User: The target is indole-3-glycerol-phosphate synthase from an unclassified Sulfurovum.

Target sequence: MKIFGHKWIPSASFYKINILEDIQRTPPNGILLFNSLKEDIEYIDYCLKNALLLAIEVEDITEAIFANALGIKYIFIESHNAKEIMSIAQHYLFDTQILVKIISIEEIESLAKIGVDGVVFSEAIKH

Starting minibinder sequence: RRRRRRRSEEEEEEQARRNEEKARIARMWLNLLVLEAQGLDDTPEYRELYREAERAQEEWDRAQ

The two are predicted to dock like this:
């Protein structure tokens, strides 16, 4: 399991992109976190073609499947979907990594038992 | 899957540095694309970033 945003474990940071100008304010080694595949597809496609790491937030299995088929490195899912989405990701051997945002360390054990690829503390998500 | 056993950590570190530089250059071109989409391609900021991106790209192309 990967852990993002805990001071004991060095990790990359995700930079939330709400408007296009946000891209300009991100460091080159940051991971761009887009809101959705549909809204940002042009810039997502550019990132994929140029081997830039990116993440997107997904709401359902269909979006997760498309993200994996496109080769997106990371997707953020809600914990309540984690069991169902991980079942699909394991069945189809996703290369895309399934991440869950967490508030506290207490959430790690249950998510590890589900088998998510990583957890993200709010400190790893930059605005 | 087990981590790959390689004798040369130097090769892996060098590849990581090349990947970071490639990503840095790609981010300059992405920033230029954003400025163009905003109609800001006729600005000093755009011209300066374009020169920087062009220089970095030329150095990359020479180094392969």
């Amino acid at each position: 399991m990967k852990i993002f945003g805990h001071k004991w474990i060095p990790s990359a940071s995700f930079y939330k992109i709400n408007i296009l100008e946000d891209i300009q304010r991100t460091p080159p080694n940051g991971i761009l976190l887009f809101n959705s595949l549909k809204e940002d597809i042009e810039y997502i496609d550019y990132c994929l073609k140029n081997a830039l790491l990116l993440a997107i937030e997904v709401e359902d299995i269909t979006e997760a499947i498309f993200a994996n088929a496109l080769g997106i490195k990371y997707i953020f899912i809600e914990s309540h979907n984690a069991k169902e989405i991980m079942s699909i990701a394991q069945h189809y051997l996703f290369d895309t990594q399934i991440l869950v945002k967490i508030i506290s360390i207490e959430e790690i054990e249950s998510l590890a038992k589900i088998g998510v690829d990583g957890v993200v503390f709010s400190e790893a998500i930059k605005h | 899957r087990r981590r790959r056993r390689r004798r040369s950590e130097e090769e892996e570190e060098e590849q990581a540095r090349r990947n970071e530089e490639k990503a840095r250059i790609a981010r300059m071109w992405l920033n230029l694309l954003v400025l163009e989409a905003q109609g800001l391609d006729d600005t000093p900021e755009y011209r300066e970033l374009y020169r920087e991106a062009e220089r970095a790209q030329e150095e990359w192309d020479r180094a392969q």

Advisor: All structures and binding outcomes discussed here are computed, not measured.

User: Is R27Q in the binder expected to enhance or reduce affinity?

Advisor: It is expected to reduce it. R27, on the binder's first helix, hydrogen-bonds to the backbone of target I23, T26 and P27 and to the T26 side chain, while resting against P28, L32 and L52. The mutant has no reliable modelled pose. Glutamine is probably too short, with too few donors, to keep that network. The starting design remains the parent sequence.

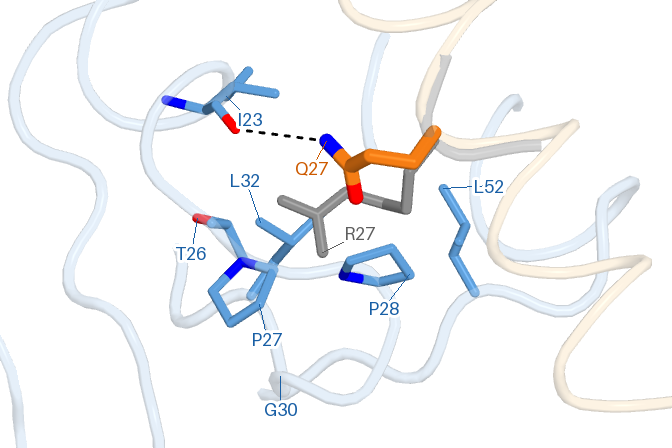
R27Q near target I23, T26, P27 and P28, with the old side chain gray, the new one orange and target residues blue. Dashes in these pictures mark polar contacts in a single prediction; only those that persist from model to model count as bonds in the text.

User: Which direction does binding move with R27K and L30Q?

Advisor: Downward, in the prediction. Lysine keeps the charge at position 27 but lacks arginine's flat, multi-donor tip. Glutamine puts a polar amide where binder L30 sits against target I23, Y43 and Y46. Either could be responsible, and the mutant cannot be placed with confidence.

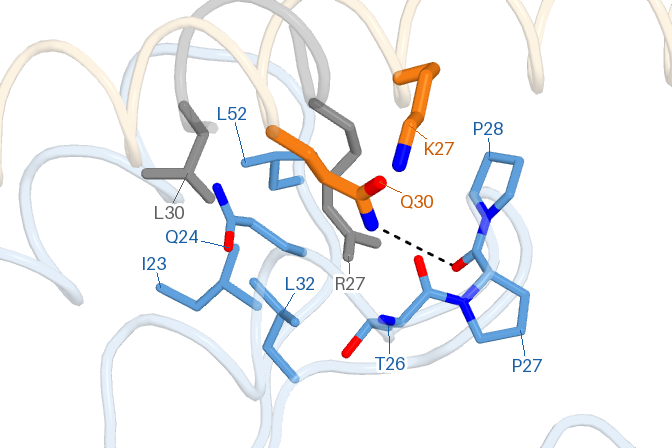
R27K and L30Q with target I23, T26, P27, P28 and L52.

User: Is L33A with L35Y a neutral change?

Advisor: No, it is predicted to be detrimental. Binder L33 contacts target Y43, and binder L35 contacts target Q24. Alanine may leave the tyrosine uncovered, while the new ring at 35 may crowd Q24, but the modelled complex is too uncertain to tell.

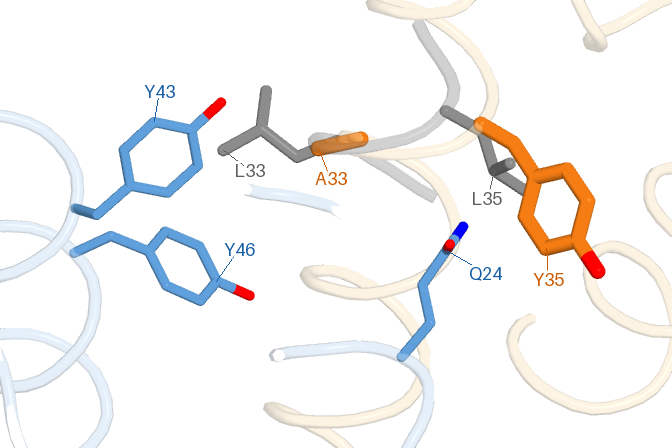
L33A and L35Y with target Q24, Y43 and Y46.

User: Does L30M with V34I tend to improve or spoil binding?

Advisor: It tends to spoil predicted binding. Binder L30 and V34, one helical turn apart, flank target I23, with V34 also meeting L20 and Q24. Both replacements stay hydrophobic, yet no dependable pose emerges, which suggests that shape matters for at least one of them.

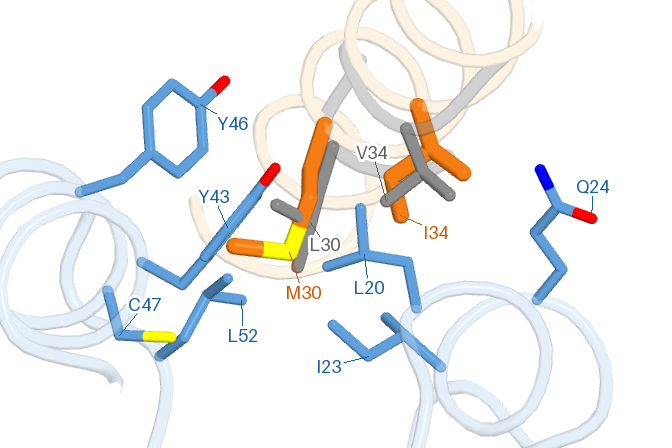
L30M and V34I with target L20, I23, Q24, Y43 and Y46.

User: Predict the effect of R27W and Q38M on complex formation.

Advisor: Complex formation is predicted to be favoured. Binder W27 gives up arginine's contacts with target I23, L32 and L52, but hydrogen-bonds to both the backbone and side chain of T26 and lies along the T26, P27 and P28 loop. A flat ring with a donor plausibly suits prolines beside a threonine. Binder Q38 only grazes target L20, E21 and Q24, whereas M38 settles against E21. The credit cannot be divided, and both replacements enter the parent sequence.

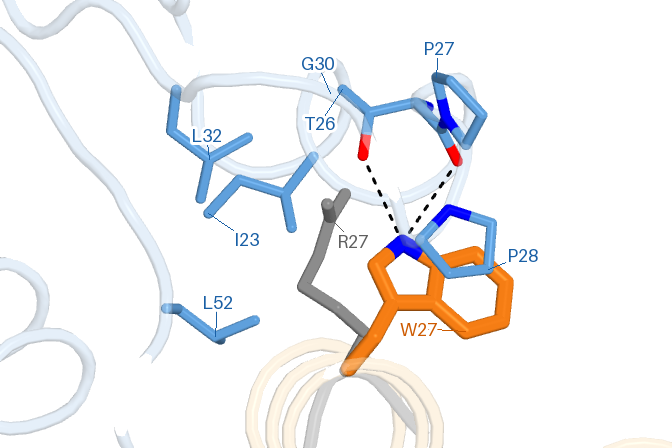
R27W with target I23, T26, P27, P28, L32 and L52.

User: Classify the W27L, V34I mutant as affinity-enhancing, affinity-reducing or neutral.

Advisor: Affinity-reducing, as modelled, with no trustworthy pose. Leucine cannot make binder W27's hydrogen bonds to target T26 and offers the prolines less surface. Isoleucine adds a carbon where binder V34 already meets target L20, I23 and Q24. Either may contribute.

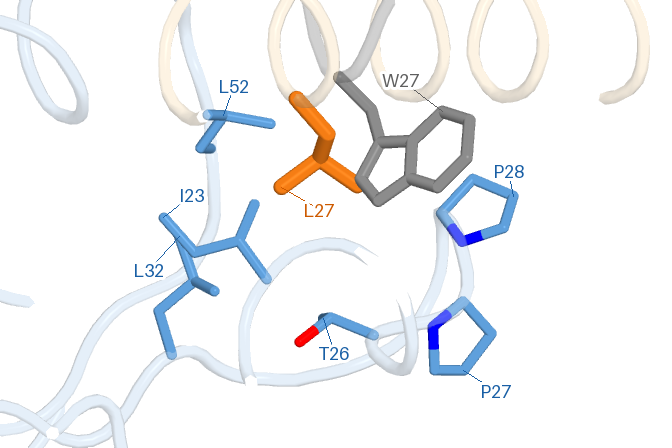
W27L with target T26, P27 and P28.

User: Are K22R, L33A and V34S together expected to enhance or reduce affinity?

Advisor: They are expected to reduce it sharply. In the parent sequence, K22 touches target A51 and L33 only brushes target Y43 and Y46. Serine at 34 removes nonpolar cover from target L20 and I23, which seems the likeliest cause, though three replacements and an unresolved pose leave that open.

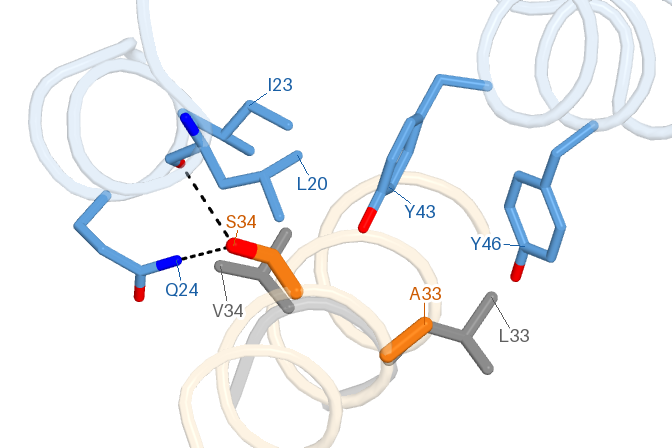
V34S and L33A with target L20, I23, Q24, Y43 and Y46.

User: Which way does binding move with A26K and L35V?

Advisor: Steeply downward, by prediction. Binder A26 tucks against target N50 and L52, and its backbone hydrogen-bonds to target Y46. A long, charged lysine may not fit at such close range, and valine at 35 has less reach toward target Q24. No credible pose separates the two effects.

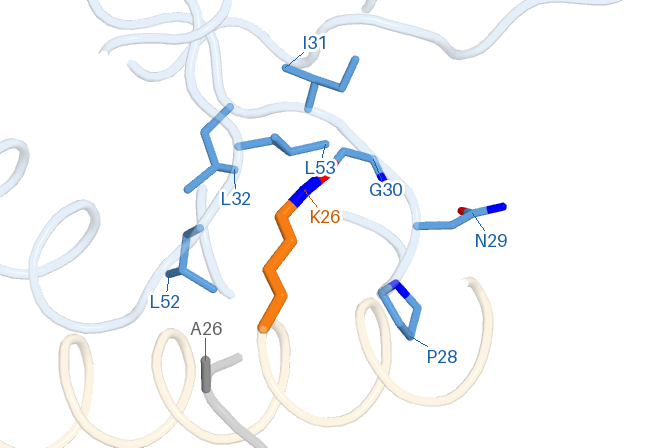
A26K with target P28, L32, L52 and L53.

User: Is V34Y neutral as far as binding goes?

Advisor: No, it is predicted to be strongly detrimental, and this time one replacement is responsible. The mutant's placement is uncertain, but the space that binder V34 fills among target L20, I23 and Q24 is probably too tight for an aromatic ring.

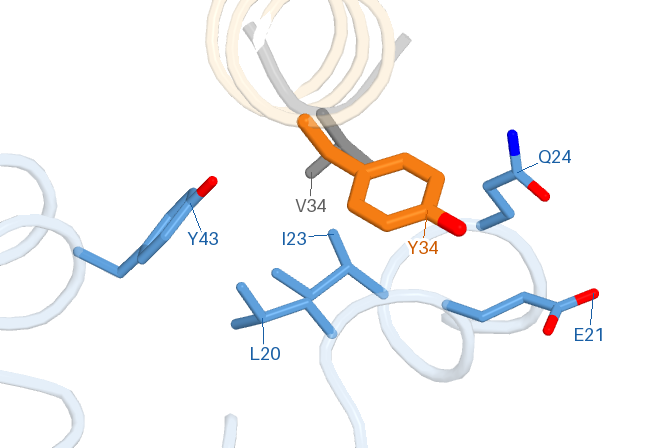
V34Y with target L20, E21, I23, Q24 and Y43.

User: Does V34N tend to improve or spoil binding?

Advisor: It spoils predicted binding badly, again leaving no reliable pose. Asparagine is close to valine in size, but brings a polar amide to the hydrocarbon side chains of target L20 and I23. Taken with V34Y, this suggests that the position needs to be both compact and nonpolar.

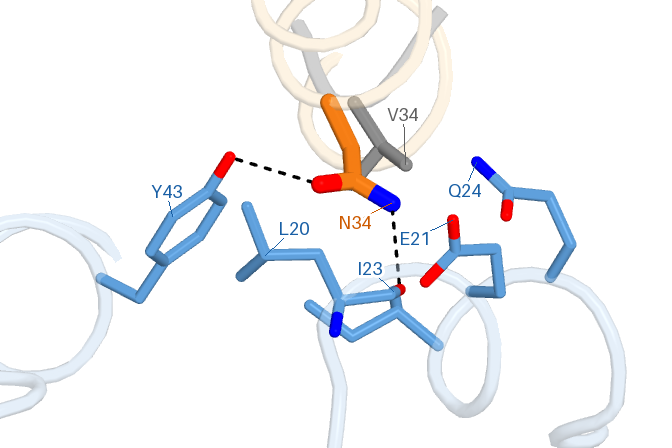
V34N with target L20, E21, I23, Q24 and Y43.

User: Predict the effect of K22I and A26F on complex formation.

Advisor: It is predicted to be strongly disfavoured. Isoleucine replaces the flexible binder lysine beside target A51, and phenylalanine puts a ring where a methyl group meets target N50 and L52. Crowding at 26 is plausible, but it is not isolated here and the complex is poorly defined.

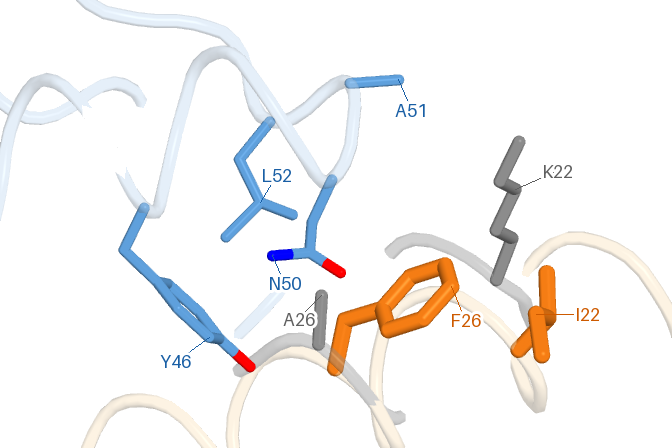
A26F and K22I with target Y46, N50, A51 and L52.

User: How would you classify A26V, W27V and L30Y together?

Advisor: Strongly affinity-reducing in the model, with no convincing pose. Binder position 26 gains a branch beside target L52, and 27 loses its ring and its donor to target T26. Position 30 takes a larger, polar-tipped ring among target I23, Y43, Y46 and L52. Any of these could disrupt the fit.

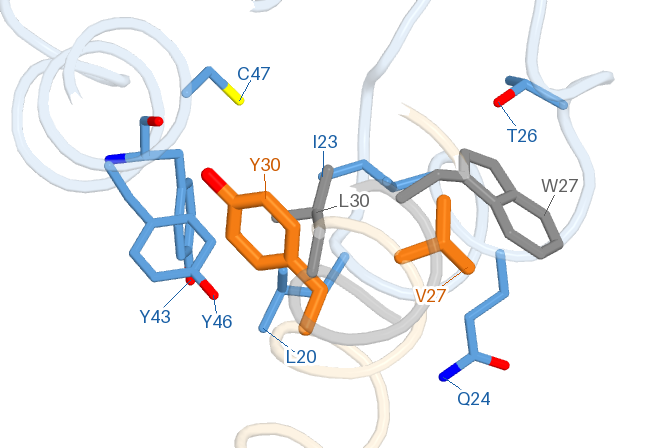
L30Y and W27V with target I23, T26, Y43 and Y46.

User: Is the W29F, L30M, V34R mutant expected to gain or lose affinity?

Advisor: It is expected to lose a great deal. Binder W29 has only a glancing contact with target Y46, while L30 and V34 are central. A long, charged arginine against target L20 and I23 goes against the apparent preference at 34, though without a dependable pose the other replacements cannot be cleared.

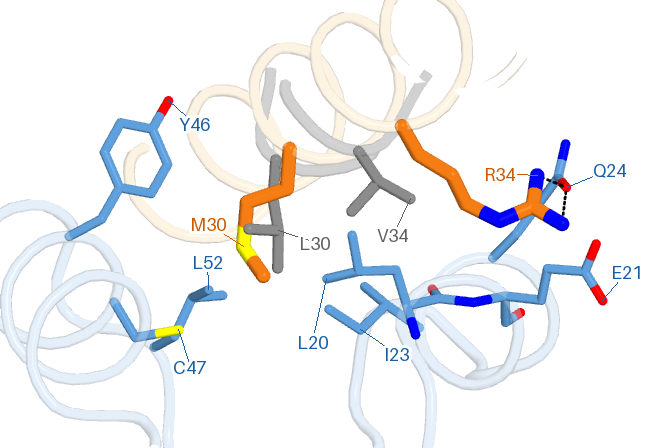
L30M and V34R with target L20, I23, Q24, Y46 and L52.

User: Which direction does binding move with A26M?

Advisor: Downward, in the prediction, and the mutant is not confidently placed. Methionine is nonpolar and flexible, yet it does worse than alanine beside target N50 and L52. Size is the likely problem: a small residue would let the binder's backbone approach closely enough to hydrogen-bond to target Y46.

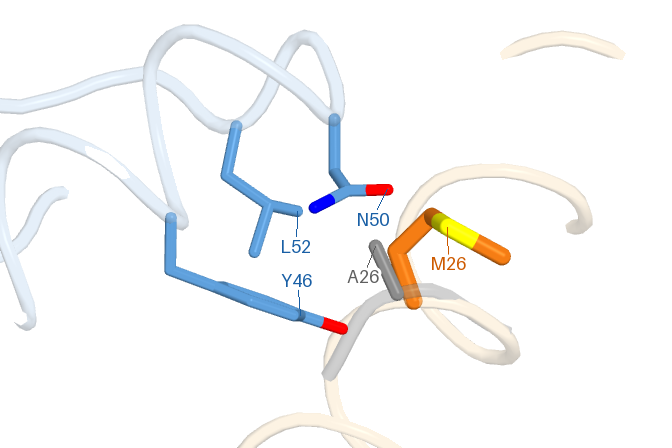
A26M with target Y46, N50 and L52.

User: Are W27K, L30I and V34I neutral as a set?

Advisor: No, they are predicted to be highly detrimental. Lysine removes the flat surface that binder W27 offers target P27 and P28, and the two isoleucines reshape the binder's fit around target I23. The pose is too uncertain to apportion the loss.

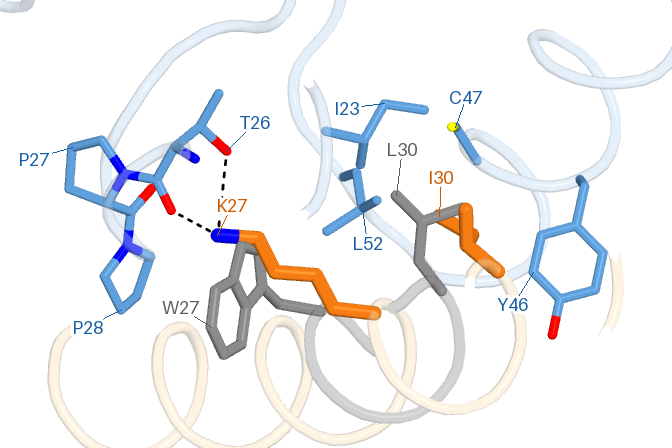
W27K and L30I with target I23, T26, P27, P28 and Y46.

User: Does L33F with M38H tend to improve or spoil binding?

Advisor: It tends to spoil predicted binding severely. Binder L33 lightly touches target Y43 and Y46, and binder M38 rests on target E21. Both become rigid rings, which may adapt less easily, but no reliable pose results and these modest contacts do not explain so large a drop.

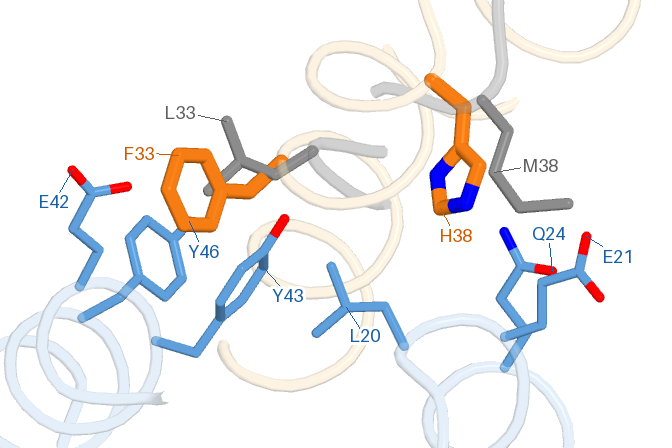
L33F and M38H with target E21, Y43 and Y46.

User: Predict the effect of N31R on complex formation.

Advisor: It is predicted to be strongly favoured. Binder N31 simply rests against target Q24. R31 keeps that contact and adds hydrogen bonds to Q24 through both its side chain and its backbone. Arginine's reach and donors probably suit the glutamine amide.

Neighbouring contacts shift too: binder V34 trades target Q24 for Y43, and binder W27 loses its bond to the T26 backbone while keeping the one to the side chain. R31 joins the parent sequence.

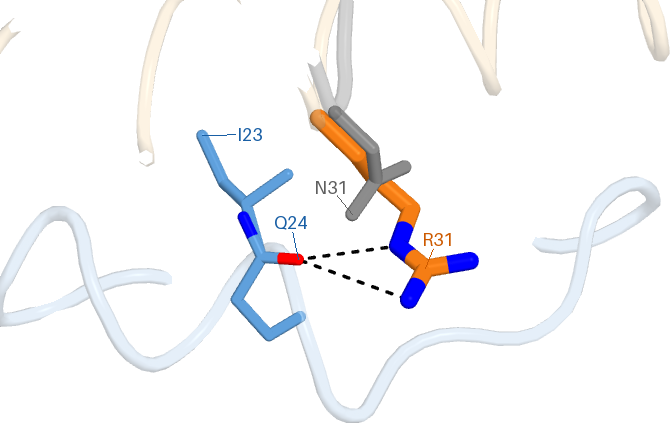
N31R with target I23 and Q24.

User: Classify the L33M, A37K, L40K mutant.

Advisor: It is predicted to be affinity-enhancing. Binder L33 now only skims target Y46, whereas M33 lies against both Y43 and Y46, plausibly because its flexible, sulfur-bearing chain suits aromatic faces. Binder A37 brushes target Y43, and K37 brushes L20 as well. In the binder's loop, L40 has no lasting target contact, while K40 just reaches target E21, where opposite charges may help. M33 shows the clearest change, but none is isolated. All three enter the parent sequence.

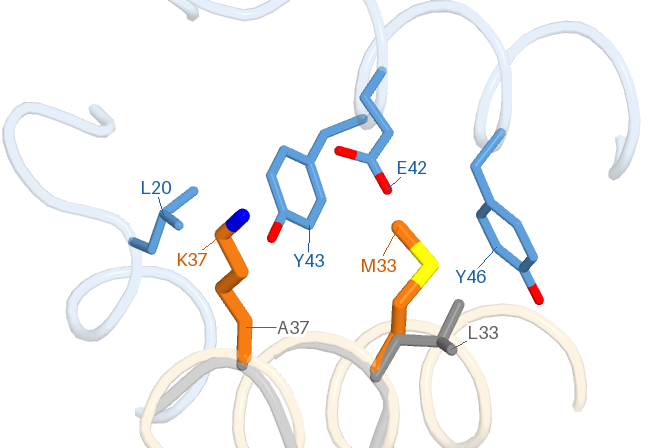
L33M and A37K with target L20, E42, Y43 and Y46.

User: Are W27K, L35N and E45V together expected to enhance or reduce affinity?

Advisor: They are expected to reduce it greatly, leaving no credible pose. The binder loses W27's ring along the target's T26 to P28 loop and L35's nonpolar contact with target Q24. E45, on the binder's second helix, hardly reaches Q24. Every mutant with lysine at 27 does worse, though always alongside other replacements.

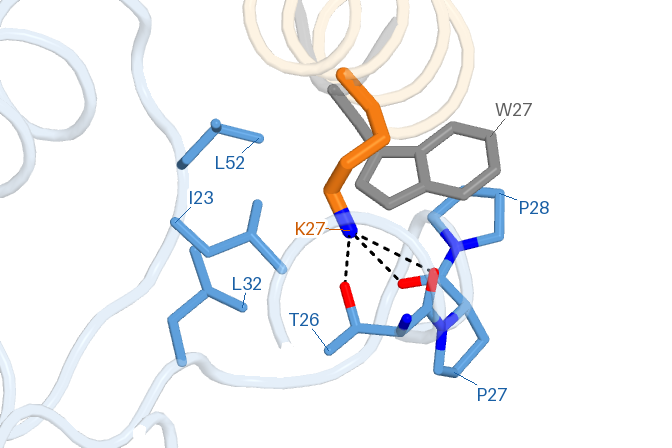
W27K with target T26, P27 and P28.

User: Which design is best overall?

Advisor: The one carrying R27W, N31R, L33M, A37K, Q38M and L40K. It is predicted to bind far better than the starting design, and its interface is modelled with confidence.

Final sequence: RRRRRRRSEEEEEEQARRNEEKARIAWMWLRLMVLEKMGKDDTPEYRELYREAERAQEEWDRAQ

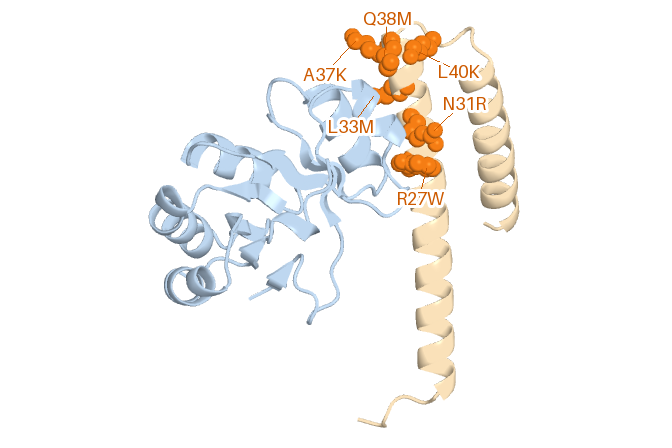
The whole final complex, with the target pale blue, the binder pale orange and side chains that differ from the start as orange spheres.

User: What does this target want from a binder?

Advisor: The predictions favour a helix whose positions 26, 27, 30, 31 and 34 carry the interface. Position 26 suits alanine, close to target Y46, N50 and L52. Position 27 suits a long or broad side chain with a flat, hydrogen-bonding group, such as tryptophan, along target T26, P27 and P28. Leucine at 30 and valine at 34 cover the nonpolar patch formed by target L20, I23, Y43, Y46 and L52. Arginine at 31, bonding to target Q24, gives the clearest single gain.

Around that core, the best design has methionine at 33 against the target's tyrosines, leucine at 35 against Q24 and methionine at 38 against E21, with binder R24 on target P28 and lysines at 37 and 40 on the rim. Their individual contributions are not established.

The predictions argue against enlarging 26, putting bulky or polar residues at 34, or shrinking 27. Even conservative replacements at 30 and 34 appear only in mutants that fare worse, so leucine and valine remain the favoured choices there.